# Editing a minibinder against a VRR-NUC domain protein

The target is a VRR-NUC domain-containing protein from Muribaculaceae, possibly just one domain of it. The site spans several largely hydrophobic strands, their adjoining loops and the end of a helix.

Target sequence: MAQRKYSKNAAESEKSLERYLCELTKAAGGLPLKYYNPNATGYPDRILLFPDGAVIWVEMKTAGQLPTSLQAERIRRLREDMGQTVYICDSRRKAEQIIDRWKNPRHPGGRGKKGGES

The starting design is a 66-residue minibinder with two helices: MSEEERILRRAKAGMRRSFRRVLERRKRSSSPEELRREREIHERAAARMIEMIDEAFREEERERRR

Every structure here, and every gain, loss or tie, is a computed estimate rather than a measurement. Each round edits the baseline, meaning the best binder so far.

## Round 1: Ala11Glu + Ala46Leu

This pair is predicted to diminish binding sharply, and no reliable pose emerges. In the baseline, helix 1's Ala11 rests on target Leu49, while helix 2's Ala46 only grazes target Met82. Burying a charge against leucine is a plausible cost.

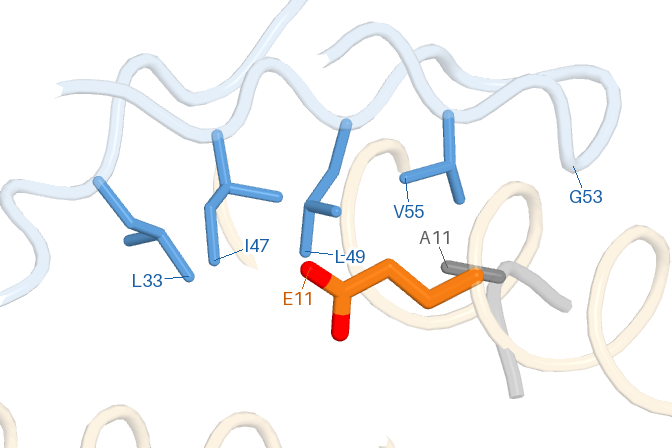
Ala11Glu overlaid on the baseline pose, with the old side chain gray, the new one orange and target residues, including Leu49 and Val55, blue. The close-ups each come from a single predicted structure, whose polar contacts are dashed; the text follows the consensus of the predictions, so the two can differ.

## Round 2: Ile7Leu + Ala46Val

Predicted affinity is lower. On helix 1, Leu7 keeps isoleucine's contacts with target Phe50 and Pro51 but loses Leu31 and Leu49, suggesting that shape matters alongside hydrophobicity. Val46 remains marginal, and binder His42 loses its hydrogen bond to target Asp81's backbone.

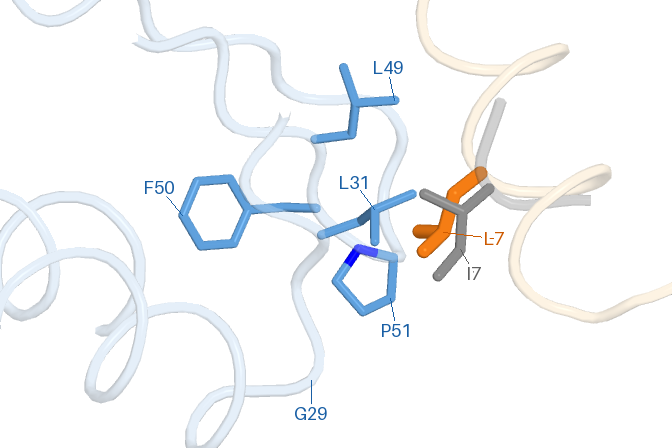
Ile7Leu beside target Leu31, Leu49, Phe50 and Pro51.

## Round 3: Phe57Ile + Glu60Asp

The variant comes out far behind. Late in helix 2, position 57 shifts from target Leu31 to Leu33, while Asp60 scarcely reaches Leu33, which glutamate lay against. The smaller side chains may cover this strand poorly.

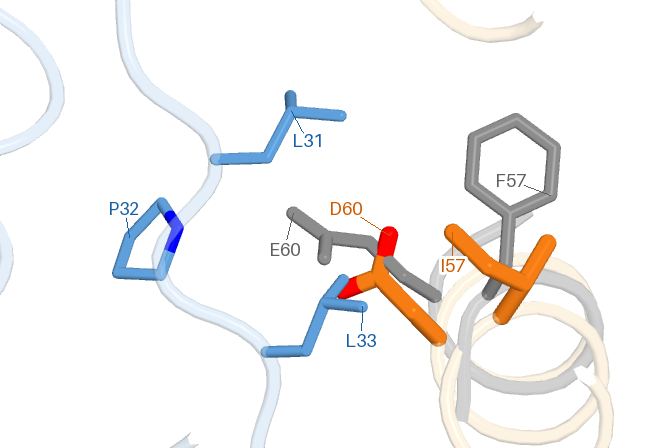
Phe57Ile + Glu60Asp facing target Leu31, Pro32 and Leu33.

## Round 4: Leu8Val + Met15Tyr

By the score this design is far inferior, and its placement is uncertain. On helix 1, Leu8 only brushes target Leu49 in the baseline, whereas Met15 sits against target Val55. A rigid ring may not fit where flexible methionine does.

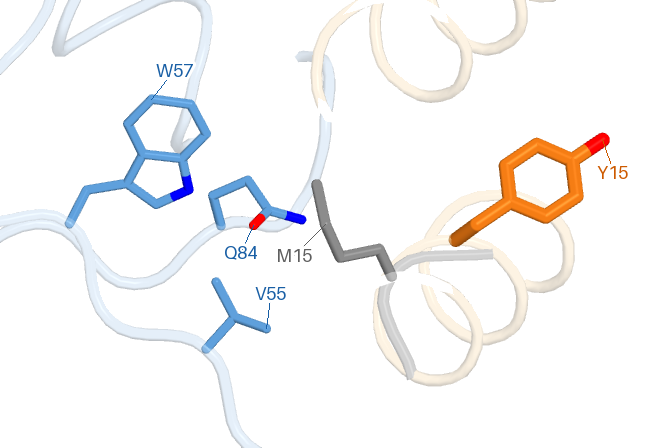
Met15Tyr overlaid on the baseline pose near target Val55, Trp57 and Gln84.

## Round 5: Glu4Leu + Glu60Leu

Predicted affinity is much lower. Leu4, early in helix 1, and Leu60 meet target Leu31 and Leu33 respectively, as the glutamates did. Binder Met15 moves from target Val55 to Trp57 and Gln84. These contacts do not readily explain the drop.

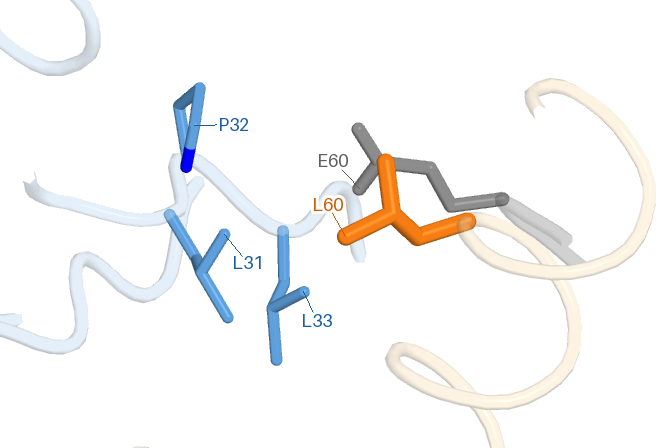
Glu60Leu beside target Leu31, Pro32 and Leu33.

## Round 6: Glu4Ile + Met52Ile

These edits are predicted to diminish binding greatly. Position 4 still meets target Leu31, and position 52, on helix 2, still meets target Tyr35. However, binder Ile7 leaves target Leu31, binder Met15 leaves target Val55, and binder His42 loses its hydrogen bond. The branched replacements may disturb how the helices sit.

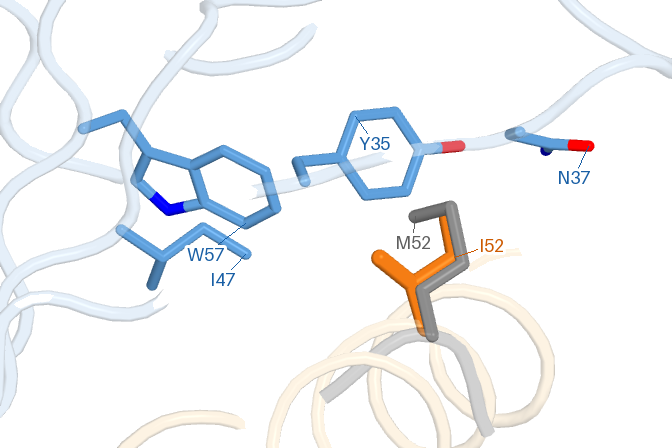
Met52Ile near target Tyr35, Ile47 and Trp57.

## Round 7: Glu3Arg + Glu4Asp

The pair comes out ahead in the prediction and becomes the baseline. Where Glu3 had no steady partner, Arg3 hydrogen-bonds to the backbone of target Gly29, a role suited to a long donor side chain. Asp4 stays on target Leu31. Binder Met52 adds target Tyr43 and Trp57, and binder Ile53 adds target Leu49. Either edit could be responsible.

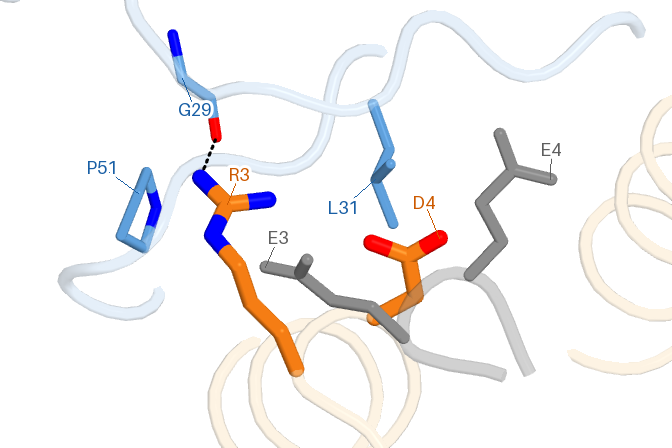
Glu3Arg + Glu4Asp with target Gly29, Leu31 and Pro51.

## Round 8: Ile7His + Ala56Glu

Predicted affinity falls steeply, with no dependable pose. In the baseline, Ile7 nestles among target Leu31, Leu49 and Pro51, and helix 2's Ala56 lies on target Leu33. Polar replacements probably suit these nonpolar surfaces badly.

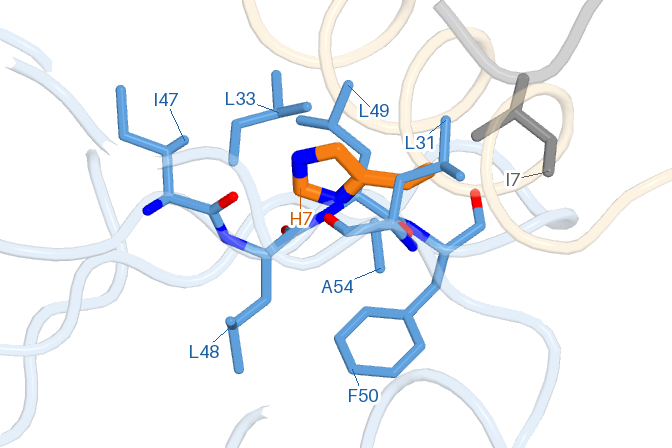
Ile7His overlaid on the baseline pose near target Leu31, Leu49 and Phe50.

## Round 9: Ile53Phe + Glu55Asp

This variant is inferior by the score. On helix 2, Phe53 keeps target Ile47 and Trp57 but trades Leu49 for Val55, and Asp55 loses a faint contact with target Asn37. Binder Met15 leaves target Val55, perhaps crowded out by the ring.

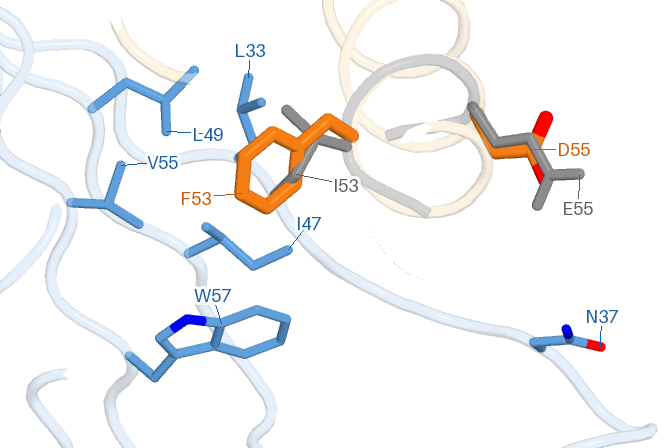
Ile53Phe + Glu55Asp with target Asn37, Ile47, Leu49, Val55 and Trp57.

## Round 10: Arg39Glu + Met52Ile

The prediction puts this design far behind and cannot place it reliably. Helix 2's Arg39 has no steady target partner in the baseline, but Met52 touches target Tyr35, Tyr43 and Trp57. Both pairs containing Met52Ile fare badly, hinting that these rings favor methionine's reach and polarizable sulfur.

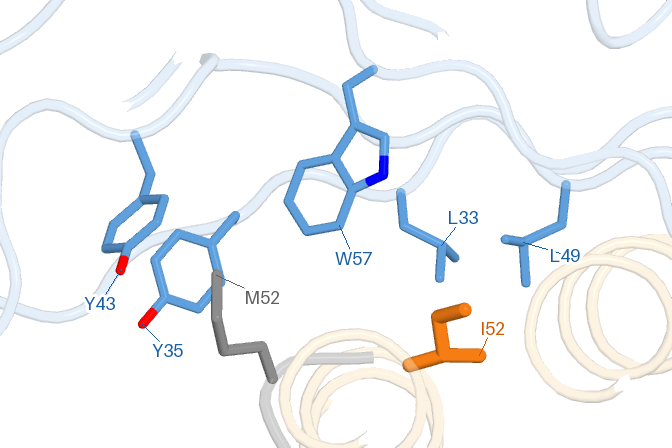
Met52Ile overlaid on the baseline pose among target Tyr35, Tyr43 and Trp57.

## Round 11: Met15Trp + Ala56Val

Binding is predicted to diminish severely, and the pose is unresolved. Both edits add bulk at existing contacts: Met15 on target Val55, and Ala56 on target Leu33. As with tyrosine, a ring at position 15 may be too large.

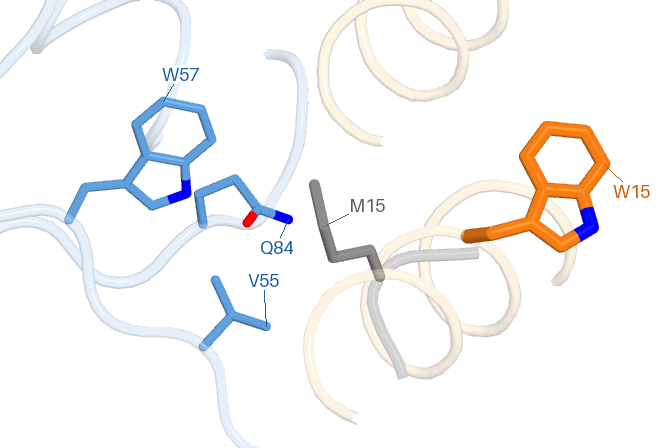
Met15Trp overlaid on the baseline pose near target Val55, Trp57 and Gln84.

## Round 12: Arg10Glu + Phe57Ala

The result is far inferior by the score. Helix 1's Arg10 donates a hydrogen bond to target Pro51's backbone, which glutamate cannot do. Phe57 covers target Leu31 and Leu33, whereas alanine only skims Leu33. Both losses plausibly contribute.

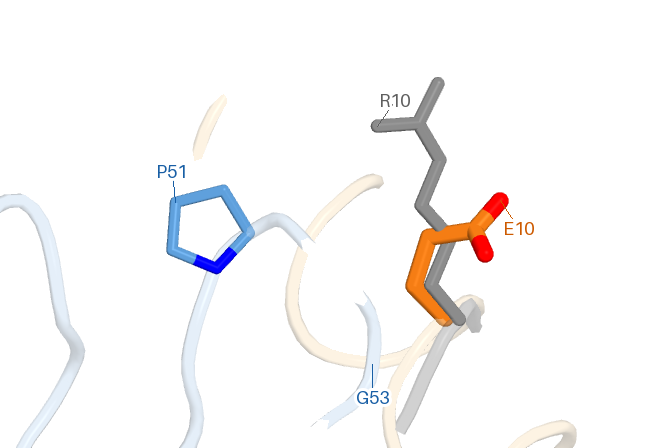
Arg10Glu beside target Pro51 and Gly53.

## Round 13: His42Leu + Glu60Tyr

Together these edits are predicted to boost binding, and both join the baseline. Glu60 reached only target Leu33, but Tyr60 spans Leu31, Pro32 and Leu33, a nonpolar stretch suited to a broad ring. On helix 2, Leu42 leans on target Asp81, giving up histidine's hydrogen bond there and its contact with target Met82. Binder Arg26 gains a hydrogen bond to target Glu80's backbone. The credit cannot be divided between the edits.

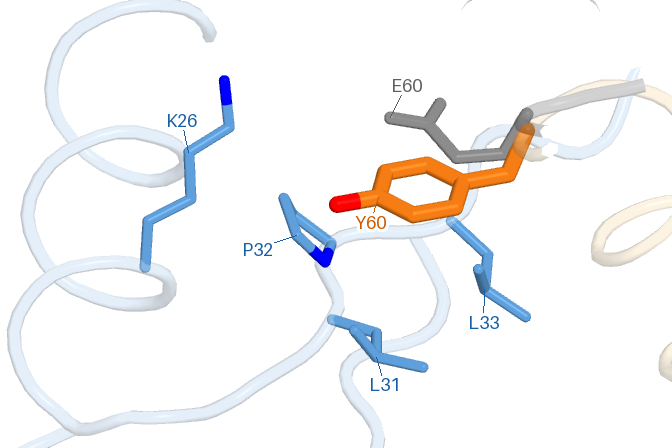
Glu60Tyr beside target Leu31, Pro32 and Leu33.

## Round 14: Ala11Gly + Ile41Tyr

Predicted affinity is about the same, so the baseline stays. Gly11 gives up alanine's contact with target Leu49. On helix 2, where Ile41 had no steady partner, Tyr41 hydrogen-bonds to target Asp81. Loss and gain may cancel, or both may be small.

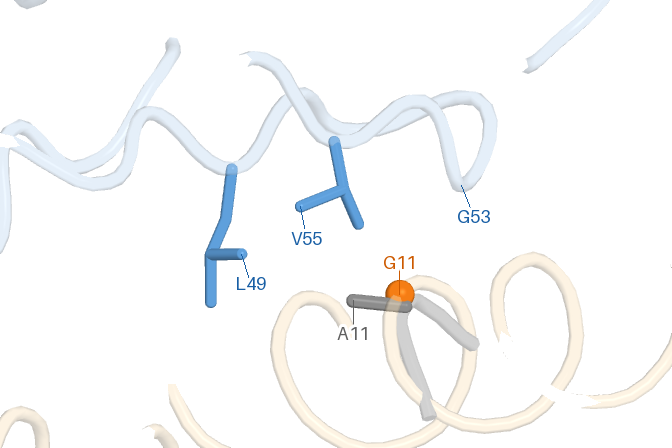
Ala11Gly near target Leu49, Gly53 and Val55.

## Round 15: Ile7Arg + Tyr60Asn

This pair comes out far behind, without a trustworthy pose. Ile7 and Tyr60 both cover the nonpolar surface around target Leu31 in the baseline. A charged side chain and a short amide are probably poor substitutes.

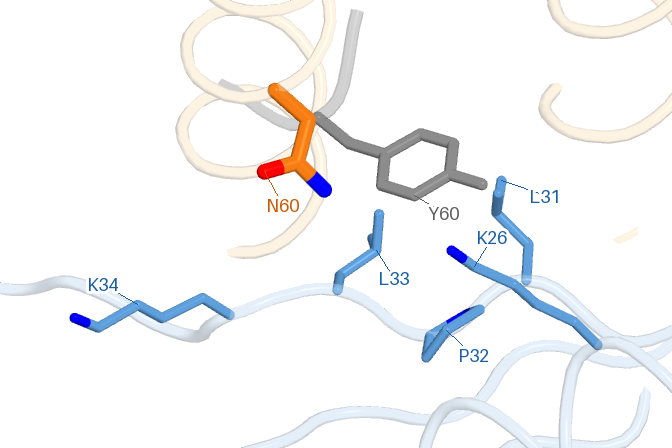
Tyr60Asn with target Leu31, Pro32 and Leu33.

## Round 16: Ala45Met + Ala46Leu

The variant is roughly level by the score and is not kept. On helix 2, Met45 extends alanine's contact with target Met82 to Arg77 and Asp81. Leu46 touches target Met82 less than alanine did, and binder Ile53 loses target Leu49 and Trp57. Tolerance of Leu46 here points to Ala11Glu as the likelier problem in round 1.

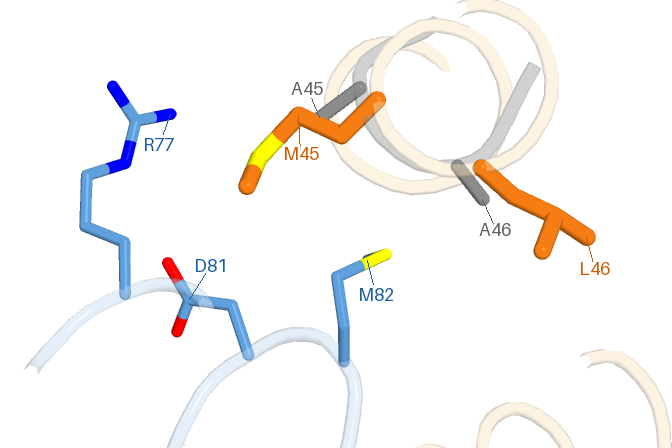
Ala45Met + Ala46Leu facing target Arg77, Asp81 and Met82.

## Round 17: Ile41Tyr + Ile53Val

Predicted binding is essentially unchanged, and the baseline holds. Val53 preserves isoleucine's contacts with target Ile47, Leu49 and Trp57. Tyr41 adds hydrogen bonds to target Arg77 and Asp81, which may gain little over bonds to water.

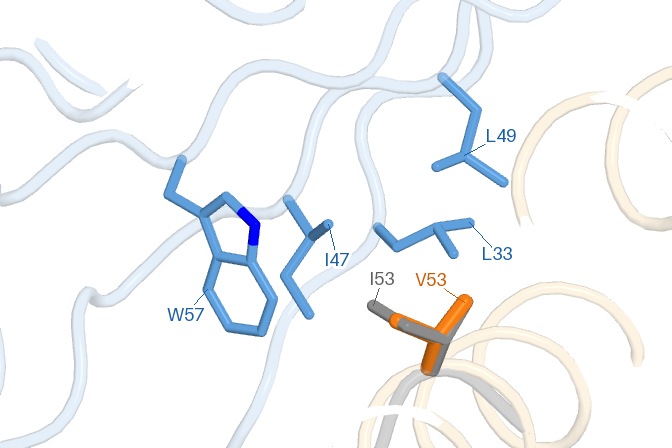
Ile53Val among target Ile47, Leu49 and Trp57.

## The final design

The best design, from round 13, carries Glu3Arg + Glu4Asp + His42Leu + Glu60Tyr. Its predicted affinity is far higher than the starting design's, and its interface is modelled with confidence.

Final sequence: MSRDERILRRAKAGMRRSFRRVLERRKRSSSPEELRREREILERAAARMIEMIDEAFREYERERRR

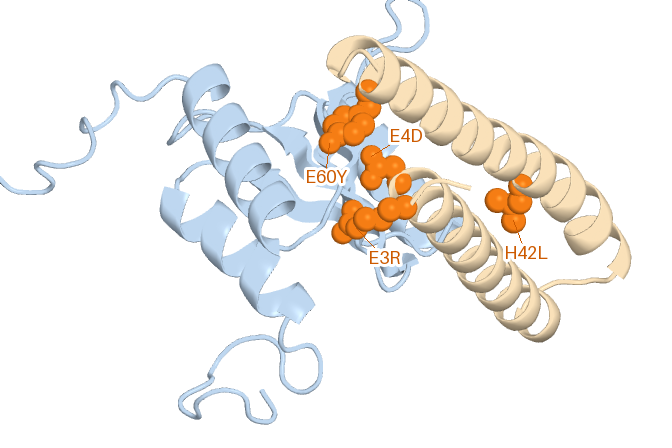
The final complex, with the target pale blue, the binder pale orange and side chains that differ from the start as orange spheres.

## What this target wants

The predictions favor closely fitted nonpolar side chains over the target's strands. On the binder, that means isoleucine at 7, small residues at 11 and 56, flexible methionines at 15 and 52, isoleucine or valine at 53, and aromatic rings at 57 and 60. Binder Phe19, Ala45, Ala46 and Met49 surround target Met82.

Around this core, the favored design uses Arg3, Arg10 and Arg26 to hydrogen-bond to the target's backbone, with Arg26 also forming a salt bridge to target Asp81. Binder positions 41, 45 and 46 can accept larger residues, without evident benefit.

Because all edits came in pairs, single-position preferences are inferences. The predictions argue against polar or charged residues at binder positions 7, 11 and 56, rings at 15 or 53, leucine or isoleucine at 4, isoleucine at 52, charge reversal at 10, and short side chains at 57 or 60.